Biochemist: The target is 2-amino-4-hydroxy-6-hydroxymethyldihydropteridine pyrophosphokinase from Balneolales: MAQVVVALGSNLGDRRAHLASAKAFLSTLSSTPVAASAIYETEPVGEISTRTYFNAVCSFRTDLPPFSLLEQLKMYENHHGRDAEAPRWSNRTIDLDIIDYDRMVIARQRLHVPHPEYSKRLFVLCPLQEIHPDWTDLRTGRTIDEMITVSPKIEVFKTDLNW

The starting design is a 64-residue minibinder: SKAELRLELLAIFDEAMKNPPYYVDENSPYYYDPNDPDAAAENAAIDDLWDDFYRFLDELMAAL

Backbone model:
Amino acid sequence: MAQVVVALGSNLGDRRAHLASAKAFLSTLSSTPVAASAIYETEPVGEISTRTYFNAVCSFRTDLPPFSLLEQLKMYENHHGRDAEAPRWSNRTIDLDIIDYDRMVIARQRLHVPHPEYSKRLFVLCPLQEIHPDWTDLRTGRTIDEMITVSPKIEVFKTDLNW
Amino acid sequence: SKAELRLELLAIFDEAMKNPPYYVDENSPYYYDPNDPDAAAENAAIDDLWDDFYRFLDELMAAL
């Protein structure tokens, strides 16, 4: 049984509902109650997109090996990204990324854990800090506070949305 | 169903591979040296095994 961390993101449609549905799906993979951060809202840089991202982090225990977990997440993304009524929704309705798998570094062609960019993404680091304030980066040993301090500054707001 | 069988076979192979050194520690000099030809060959062989397994799964699902 492995402790895992999954980052969730949505910038299309009913973003809160997409995150809530994804959390429910993650619960089906979990042997323990899913620990979830609040939802955070992230403003797009340069205003290329008209919609903000909703981001959150979930932590849970699973019996799935790491590539099996990846396959489950990819299947969920593809199933929920293929709404025939909203073709644009099919590509960005929900993103699920593995941030941690049992505190292991996995560097295979098909799977990178931790996600290579997570340590520079406030929209991952802020929800991660909420549920794991003592988190350290496996590759550098940096604390979550240190990673937040040096990351590119973007606006990230903790919401009070229930999910 | 076909999807459930695919997931079951993947879980079996993935568990078998889990203990080999694809779980790379940054303190392992062998795996993180792309200029070491033995490390590069080992990593390519492991990636080839994963590619072969996914191809097997795709072919099996298509045959069912």
């Amino acid at each position: 049984m492995a402790q895992v961390v999954v980052a969730l993101g949505s910038n299309l449609g009913d973003r809160r509902a997409h995150l809530a549905s994804a959390k429910a799906f993650l619960s089906t993979l979990s042997s323990t109650p899913v620990a979830a951060s609040a939802i955070y809202e992230t403003e797009p840089v340069g205003e290329i997109s008209t919609r903000t991202y909703f981001n959150a982090v979930c932590s849970f225990r699973t019996d799935l090996p790491p590539f099996s977990l990846l396959e489950q997440l990819k299947m969920y993304e593809n199933h929920h990204g293929r709404d025939a009524e909203a073709p644009r929704w099919s590509n960005r309705t929900i993103d699920l990324d593995i941030i941690d798998y049992d505190r292991m570094v996995i560097a295979r062609q098909r799977l990178h854990v931790p996600h290579p960019e997570y340590s520079k993404r406030l929209f991952v680091l802020c929800p991660l800090q909420e549920i794991h304030p003592d988190w350290t980066d496996l590759r550098t040993g940096r604390t979550i506070d240190e990673m937040i301090t040096v990351s590119p500054k973007i606006e990230v707001f903790k919401t009070d949305l229930n999910w | 169903s076909k999807a459930e069988l695919r997931l079951e076979l993947l879980a079996i192979f993935d568990e078998a591979m889990k203990n080999p050194p694809y779980y790379v520690d940054e303190n392992s000099p062998y795996y993180y040296d792309p200029n070491d030809p033995d490390a590069a060959a080992e990593n390519a062989a492991i990636d080839d095994l994963w590619d072969d397994f996914y191809r097997f799964l795709d072919e099996l699902m298509a045959a069912l």

Where do they meet?

Structural biologist: On a target helix running from Pro66 to His79, the neighboring Leu64 and Pro65, and a strand and loops spanning Met104 to Arg110. The binder's first helix lies along the target helix, while its third reaches Phe67, Arg108 and Arg110. None of these binders has been made or assayed, so every structure and outcome is a computed prediction.

Biochemist: Binder Glu26, in the second helix, has no stable target contact. What does Glu26Gln do?

Structural biologist: It is predicted to be neutral. Gln26 finds no partner either, so the charge seems unimportant here. The starting design remains the running best.

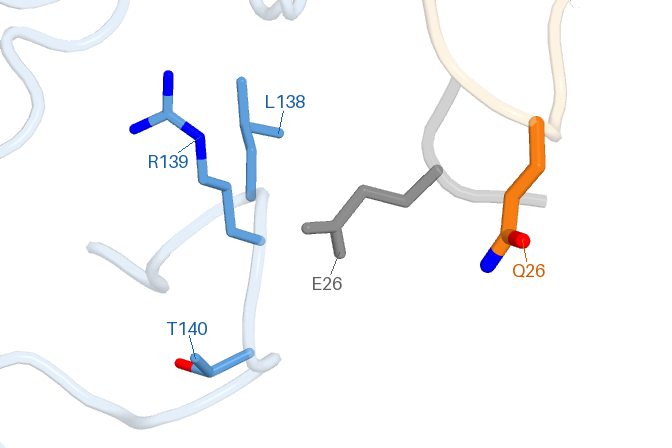
Glu26Gln near target Leu138, Arg139 and Thr140, with the old side chain gray, the new one orange and target residues blue. These views use one predicted model apiece and draw its polar contacts as dashes; the text goes by what most predictions agree on, which may be fewer bonds.

Biochemist: What about Arg6Leu with Val24Ala? Arg6, in the first helix, forms a salt bridge with target Glu71, and the loop residue Val24 hydrogen-bonds to target Val105, backbone to backbone.

Structural biologist: The pair is predicted to be strongly deleterious, and no reliable binding mode emerges. Alanine keeps its backbone groups whereas leucine cannot form a salt bridge, so I suspect Arg6Leu, though this design cannot separate them.

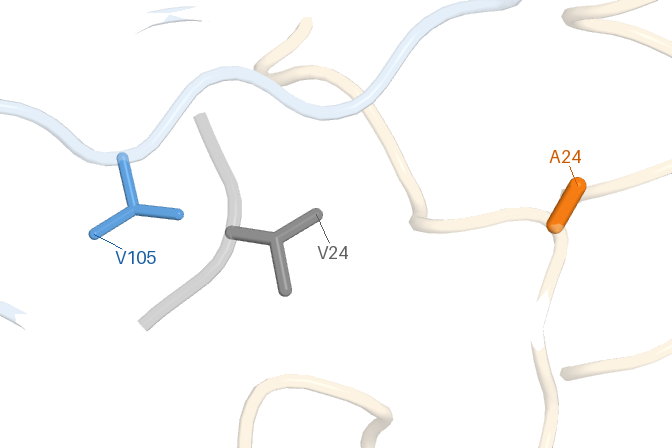
Val24Ala overlaid on the earlier pose, beside target Val105.

Biochemist: Then Ala11Arg and Asp14Glu, in the first helix? Ala11 grazes target Pro65 and Ser68. Asp14 rests against Pro65 and Phe67, and hydrogen-bonds to Ser68 and the backbone of Phe67 and Ser68.

Structural biologist: Predicted affinity increases, making this the running best. Arg11 lies against target Leu64 and Pro65 and bonds to the Asp63 backbone. Glu14 keeps the hydrogen bonds and adds Pro66. A carboxylate suits the free amides at the start of a helix, and either residue's extra reach may help.

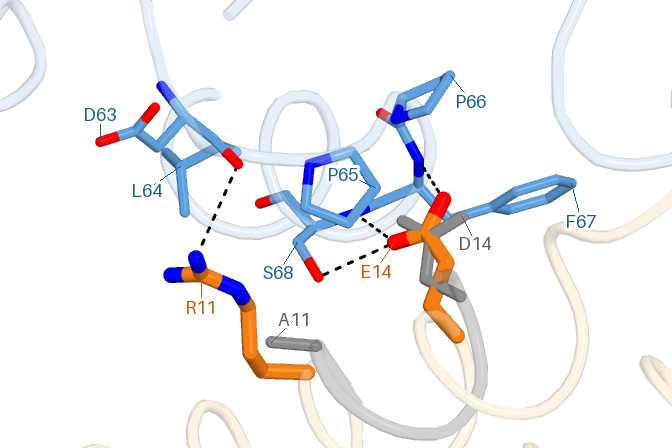
Asp14Glu and Ala11Arg beside target Asp63 through Ser68.

Biochemist: How do Leu7Phe and Ala16Glu fare in that helix? Leu7 sits against target Glu71, Gln72 and Met75, while Ala16 has no lasting contact.

Structural biologist: They are predicted to be tolerated, without gain, and are not kept. Phe7 trades Met75 for Ser68, Glu16 stays free, and binder Arg11 loses Asp63 and Pro65. The larger ring seems only to redistribute contacts.

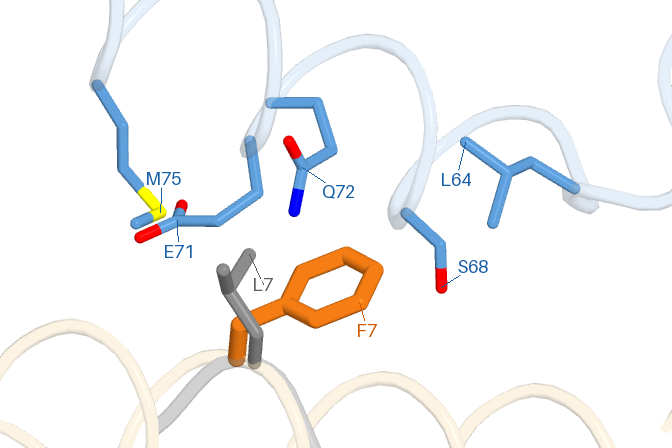
Leu7Phe among target Ser68, Glu71, Gln72 and Met75.

Biochemist: And Ala3Leu, Arg6Tyr and Leu10Thr, along the same helix? Ala3 brushes target Met75, Arg6 pairs with Glu71, and Leu10 covers Ser68 and Glu71.

Structural biologist: They are predicted to weaken binding greatly, leaving the binder's placement uncertain. Losing the salt bridge could explain it, as could shrinking the hydrophobic side chain at position 10.

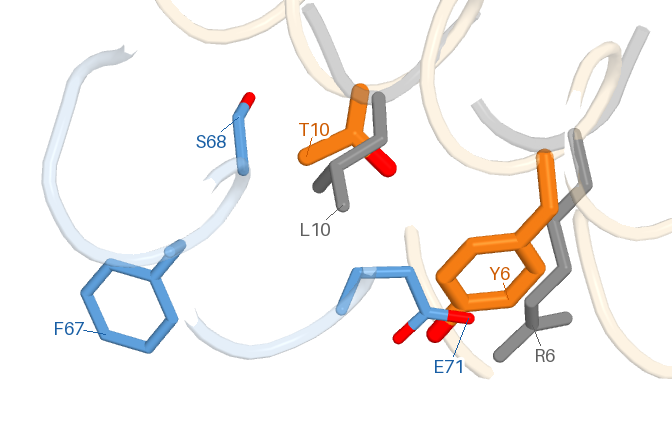
Arg6Tyr and Leu10Thr overlaid on the earlier pose, with target Phe67, Ser68 and Glu71.

Biochemist: What of Ala3Asp, Val24Asn and Trp50Phe? Ala3 just reaches target Met75, Val24 by now has no persistent contact, and Trp50, in the third helix, leans on target Phe67.

Structural biologist: The combination is predicted to be beneficial and becomes the running best. Asp3 meets Met75 and hydrogen-bonds to target His79, Phe50 retains the aromatic contact, and Asn24 stays free. Binder Arg6 gains Met75, while Leu10 loses Ser68. The new bond may contribute, but no replacement can take sole credit.

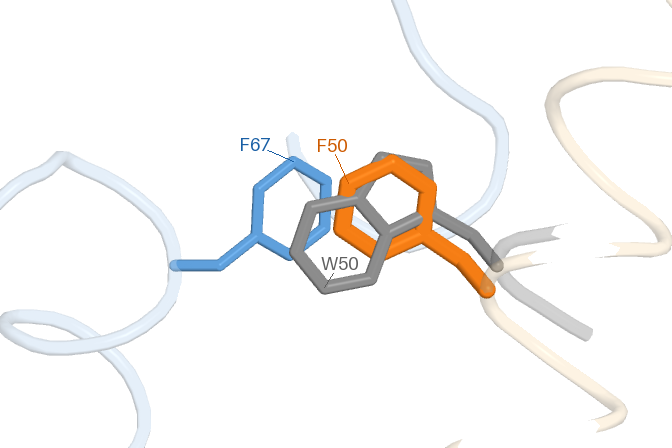
Trp50Phe beside target Phe67.

Biochemist: Neither Pro29 in the second helix nor Leu49 in the third holds on to the target. What happens with Pro29Leu and Leu49Ala?

Structural biologist: They are predicted to strengthen binding, and both carry forward. Ala49 makes no contact, but the backbones of Leu29 and binder Ser28 now hydrogen-bond to target Arg108. Binder Tyr30 settles against Pro66 and Phe67, although Asp47 loses its packing with Gln109. Removing proline's constraint may let this segment rearrange.

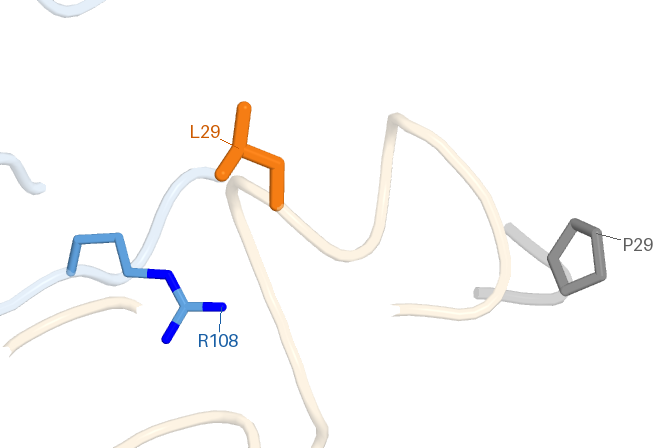
Pro29Leu near target Arg108, with the old binder overlaid on the new pose.

Biochemist: Consider Asp3Ile, Arg6Lys and Arg11Gln. On the target, Asp3 contacts Met75 and His79, Arg6 holds Glu71 and Met75, and Arg11 engages Asp63 and Leu64.

Structural biologist: Predicted affinity decreases sharply. Ile3 keeps only Met75, Lys6 scarcely reaches Glu71, Gln11 shifts to Pro65, and binder Leu7 loses Met75. Polar bonds vanish at all three positions. Positive charge alone may not suffice at position 6.

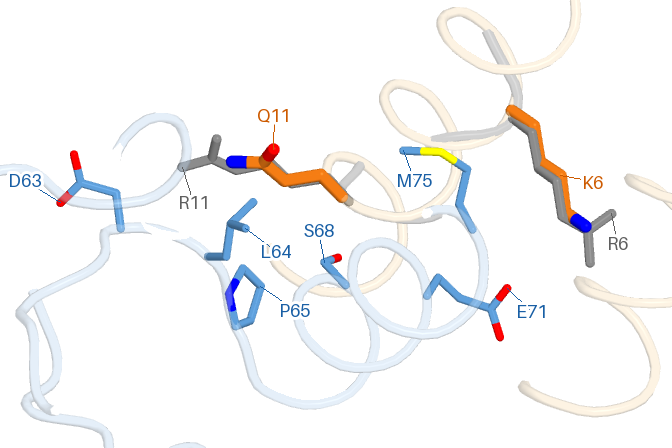
Arg11Gln and Arg6Lys with target Asp63, Leu64, Pro65, Glu71 and Met75.

Biochemist: How about Leu7Ala, Pro21Ala and Leu29Val? Leu7 lies against target Glu71, Gln72 and Met75, the loop residue Pro21 has no regular partner, and Leu29 bonds through its backbone to Arg108.

Structural biologist: They are predicted to be advantageous, giving a new running best. Ala7 only skims its neighbors, Ala21 stays free, and Val29 preserves the backbone bond. Binder Arg11 exchanges Asp63 and Leu64 for Ser68. These contacts don't explain the gain, though position 7 apparently needs little bulk.

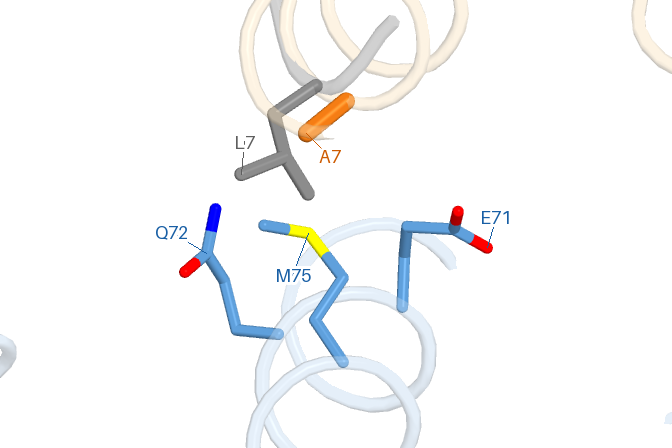
Leu7Ala facing target Glu71, Gln72 and Met75.

Biochemist: Asp3 touches target Met75 and His79 and hydrogen-bonds to the histidine. What does Asp3Tyr do?

Structural biologist: Predicted affinity is essentially unchanged, and Asp3 stays. Tyr3 loses His79 and only brushes Met75, which suggests that the hydrogen bond is dispensable.

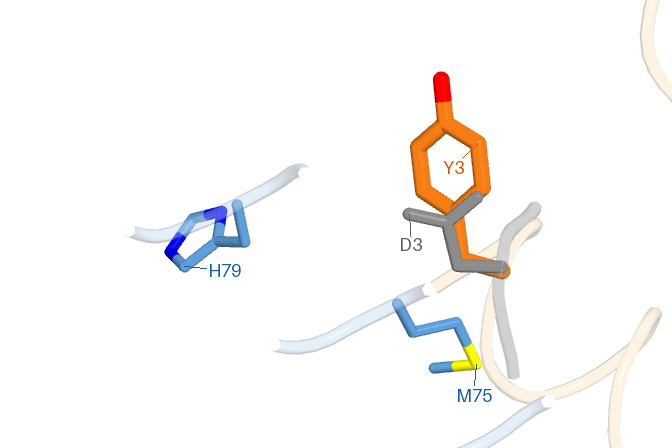
Asp3Tyr near target Met75 and His79.

Biochemist: And Glu15Gln with Phe50Asn? Glu15, in the first helix, grazes target Pro65, and Phe50 rests against Phe67.

Structural biologist: The pair is predicted to be very damaging. Gln15 moves against Pro65, but Asn50 hardly reaches Phe67, which binder Tyr54 also loses. Binder Asp47 swaps its bond with the Gln109 backbone for a salt bridge with Arg108. Uncovering hydrophobic Phe67 is the likelier cause, though it isn't isolated.

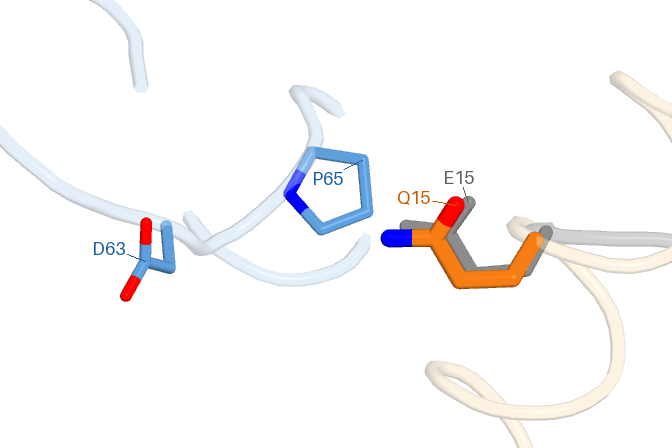
Glu15Gln near target Asp63 and Pro65.

Biochemist: What about Arg6His alone? Arg6 lies along target Glu71 and forms the salt bridge.

Structural biologist: It is predicted to weaken binding severely, with no dependable placement of the binder. Histidine is shorter and mostly uncharged, so it probably cannot sustain that pairing.

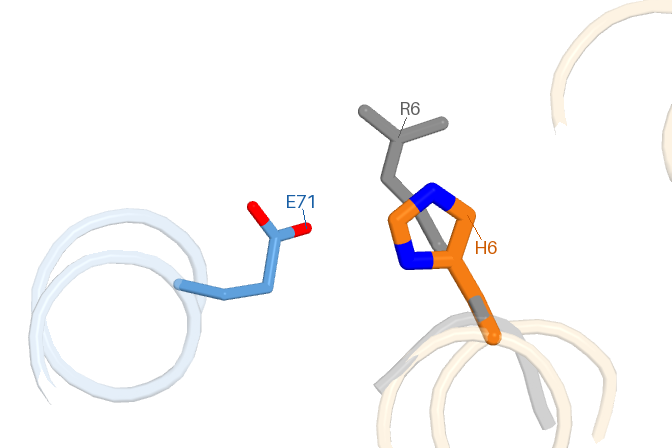
Arg6His beside target Glu71.

Biochemist: And Arg6Asn, replacing the same partner of target Glu71?

Structural biologist: Predicted affinity again decreases steeply, and the complex is poorly defined. Asparagine can donate hydrogen bonds but lacks reach and charge. Together with the lysine design, this suggests a need for arginine's long side chain and guanidinium group.

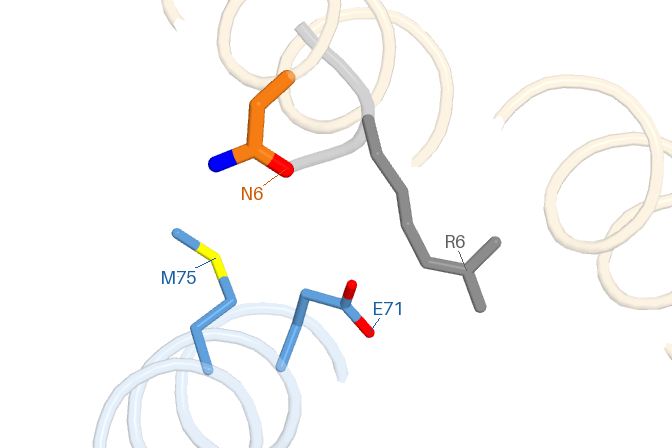
Arg6Asn overlaid on the earlier pose, with target Glu71 and Met75.

Biochemist: How do Glu14Ile and Phe50Val fare? Glu14 contacts target Pro65 through Ser68, hydrogen-bonding to Phe67 and Ser68, while Phe50 covers Phe67.

Structural biologist: They are predicted to be highly deleterious, and no trustworthy arrangement results. Isoleucine's side chain cannot accept hydrogen bonds, and valine offers much less surface than a ring. Either loss could be responsible.

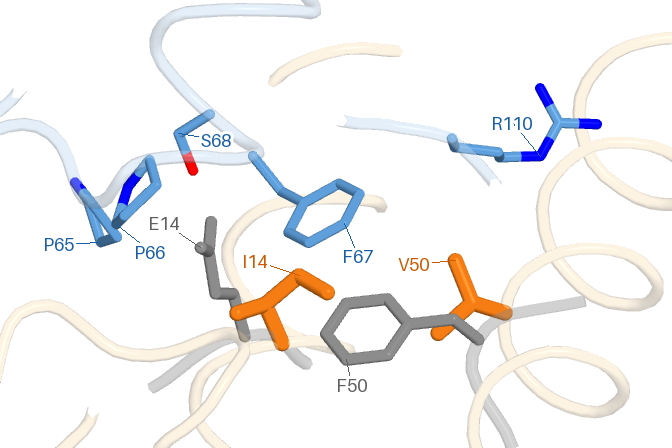
Glu14Ile and Phe50Val with target Pro65, Pro66, Phe67, Ser68 and Arg110.

Biochemist: Take Asp3Glu, Tyr30Phe and Asp51Asn. Asp3 engages target Met75 and His79. Tyr30 nestles among Pro66, Phe67, Met104 and Ile106, with a backbone bond to Ala107. Asp51, in the third helix, forms a salt bridge with Arg110.

Structural biologist: These conservative replacements are predicted to be severely damaging. Glu3 loses His79, Phe30 keeps its packing but loses the Ala107 bond, and Asn51 bonds to Gln109 instead of Arg110. Binder Tyr32 gains Ala107, Asn43 gains a bond to Arg108, and Asp47 switches from Gln109 to Arg108, evidently without compensating. Since His79 seemed dispensable, I suspect position 30 or 51.

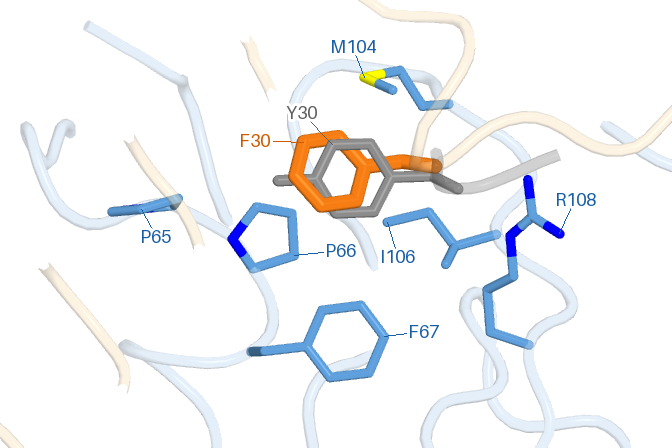
Tyr30Phe among target Pro66, Phe67, Met104 and Ile106.

Biochemist: Glu42, in the third helix, makes no sustained target contact. What does Glu42Ile do?

Structural biologist: It is predicted to be beneficial and joins the running best. Ile42 makes no contact either, so the interface offers no explanation. An effect within the binder is possible.

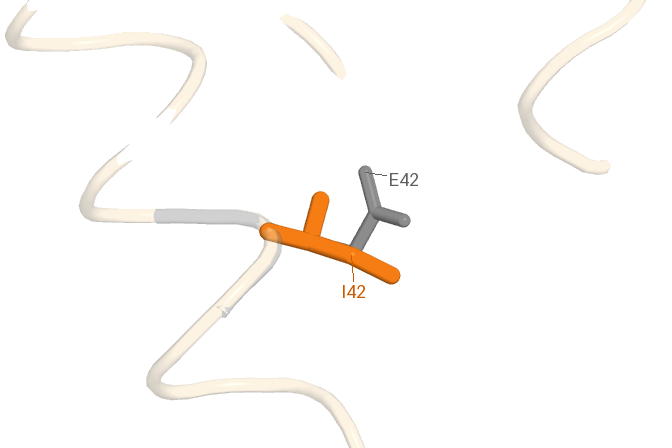
Glu42Ile, with no target residue close enough to draw.

Biochemist: And Tyr54Lys, in that helix? Tyr54 lies against target Phe67 and Arg110.

Structural biologist: It is predicted to weaken binding, so tyrosine stays. Lys54 still touches Arg110 but loses Phe67, and binder Arg6 no longer lies along Glu71. Repulsion between the neighboring positive charges and lost aromatic packing probably both count.

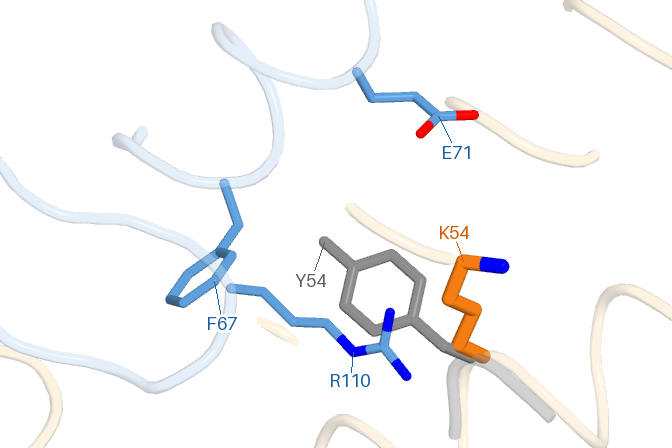
Tyr54Lys with target Phe67, Glu71 and Arg110.

Biochemist: Which design comes out best overall?

Structural biologist: The one that adds Glu42Ile: SKDELRAELLRIFEEAMKNPAYYNDENSVYYYDPNDPDAAAINAAIDDAFDDFYRFLDELMAAL

It also carries Ala3Asp, Leu7Ala, Ala11Arg, Asp14Glu, Pro21Ala, Val24Asn, Pro29Val, Leu49Ala and Trp50Phe. Its predicted binding is far stronger than the starting design's, and its interface is modelled with confidence.

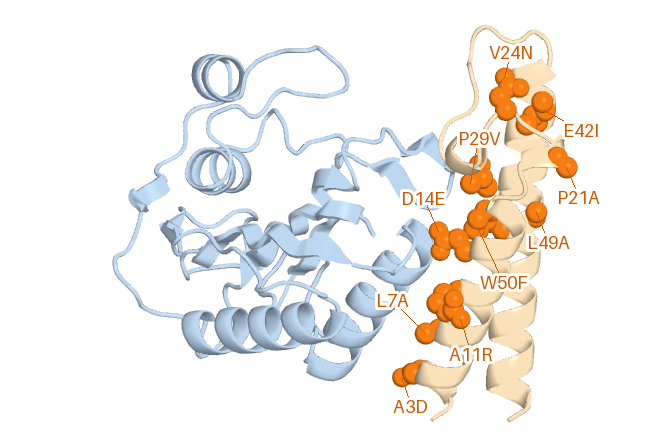
The final complex, with the target pale blue, the binder pale orange and side chains differing from the start as orange spheres.

Biochemist: So what does this target want from a binder?

Structural biologist: The predictions most clearly favor arginine at binder position 6, paired with target Glu71, with Leu10 alongside. They also favor a carboxylate at 14 for the helix start at Phe67 and Ser68, and aromatic rings at 30, 50 and 54 around Phe67. Along the target's strand and following loop, the favored design uses the backbones of Val29 and Tyr30 to bond to Arg108 and Ala107, and Asp51 to pair with Arg110. Much of this rests on combined replacements, while positions 3 and 7 look flexible. The predictions argue against replacing Arg6, removing the acids at 14 or 51, putting small side chains at 50, and placing a positive charge at 54 beside target Arg110.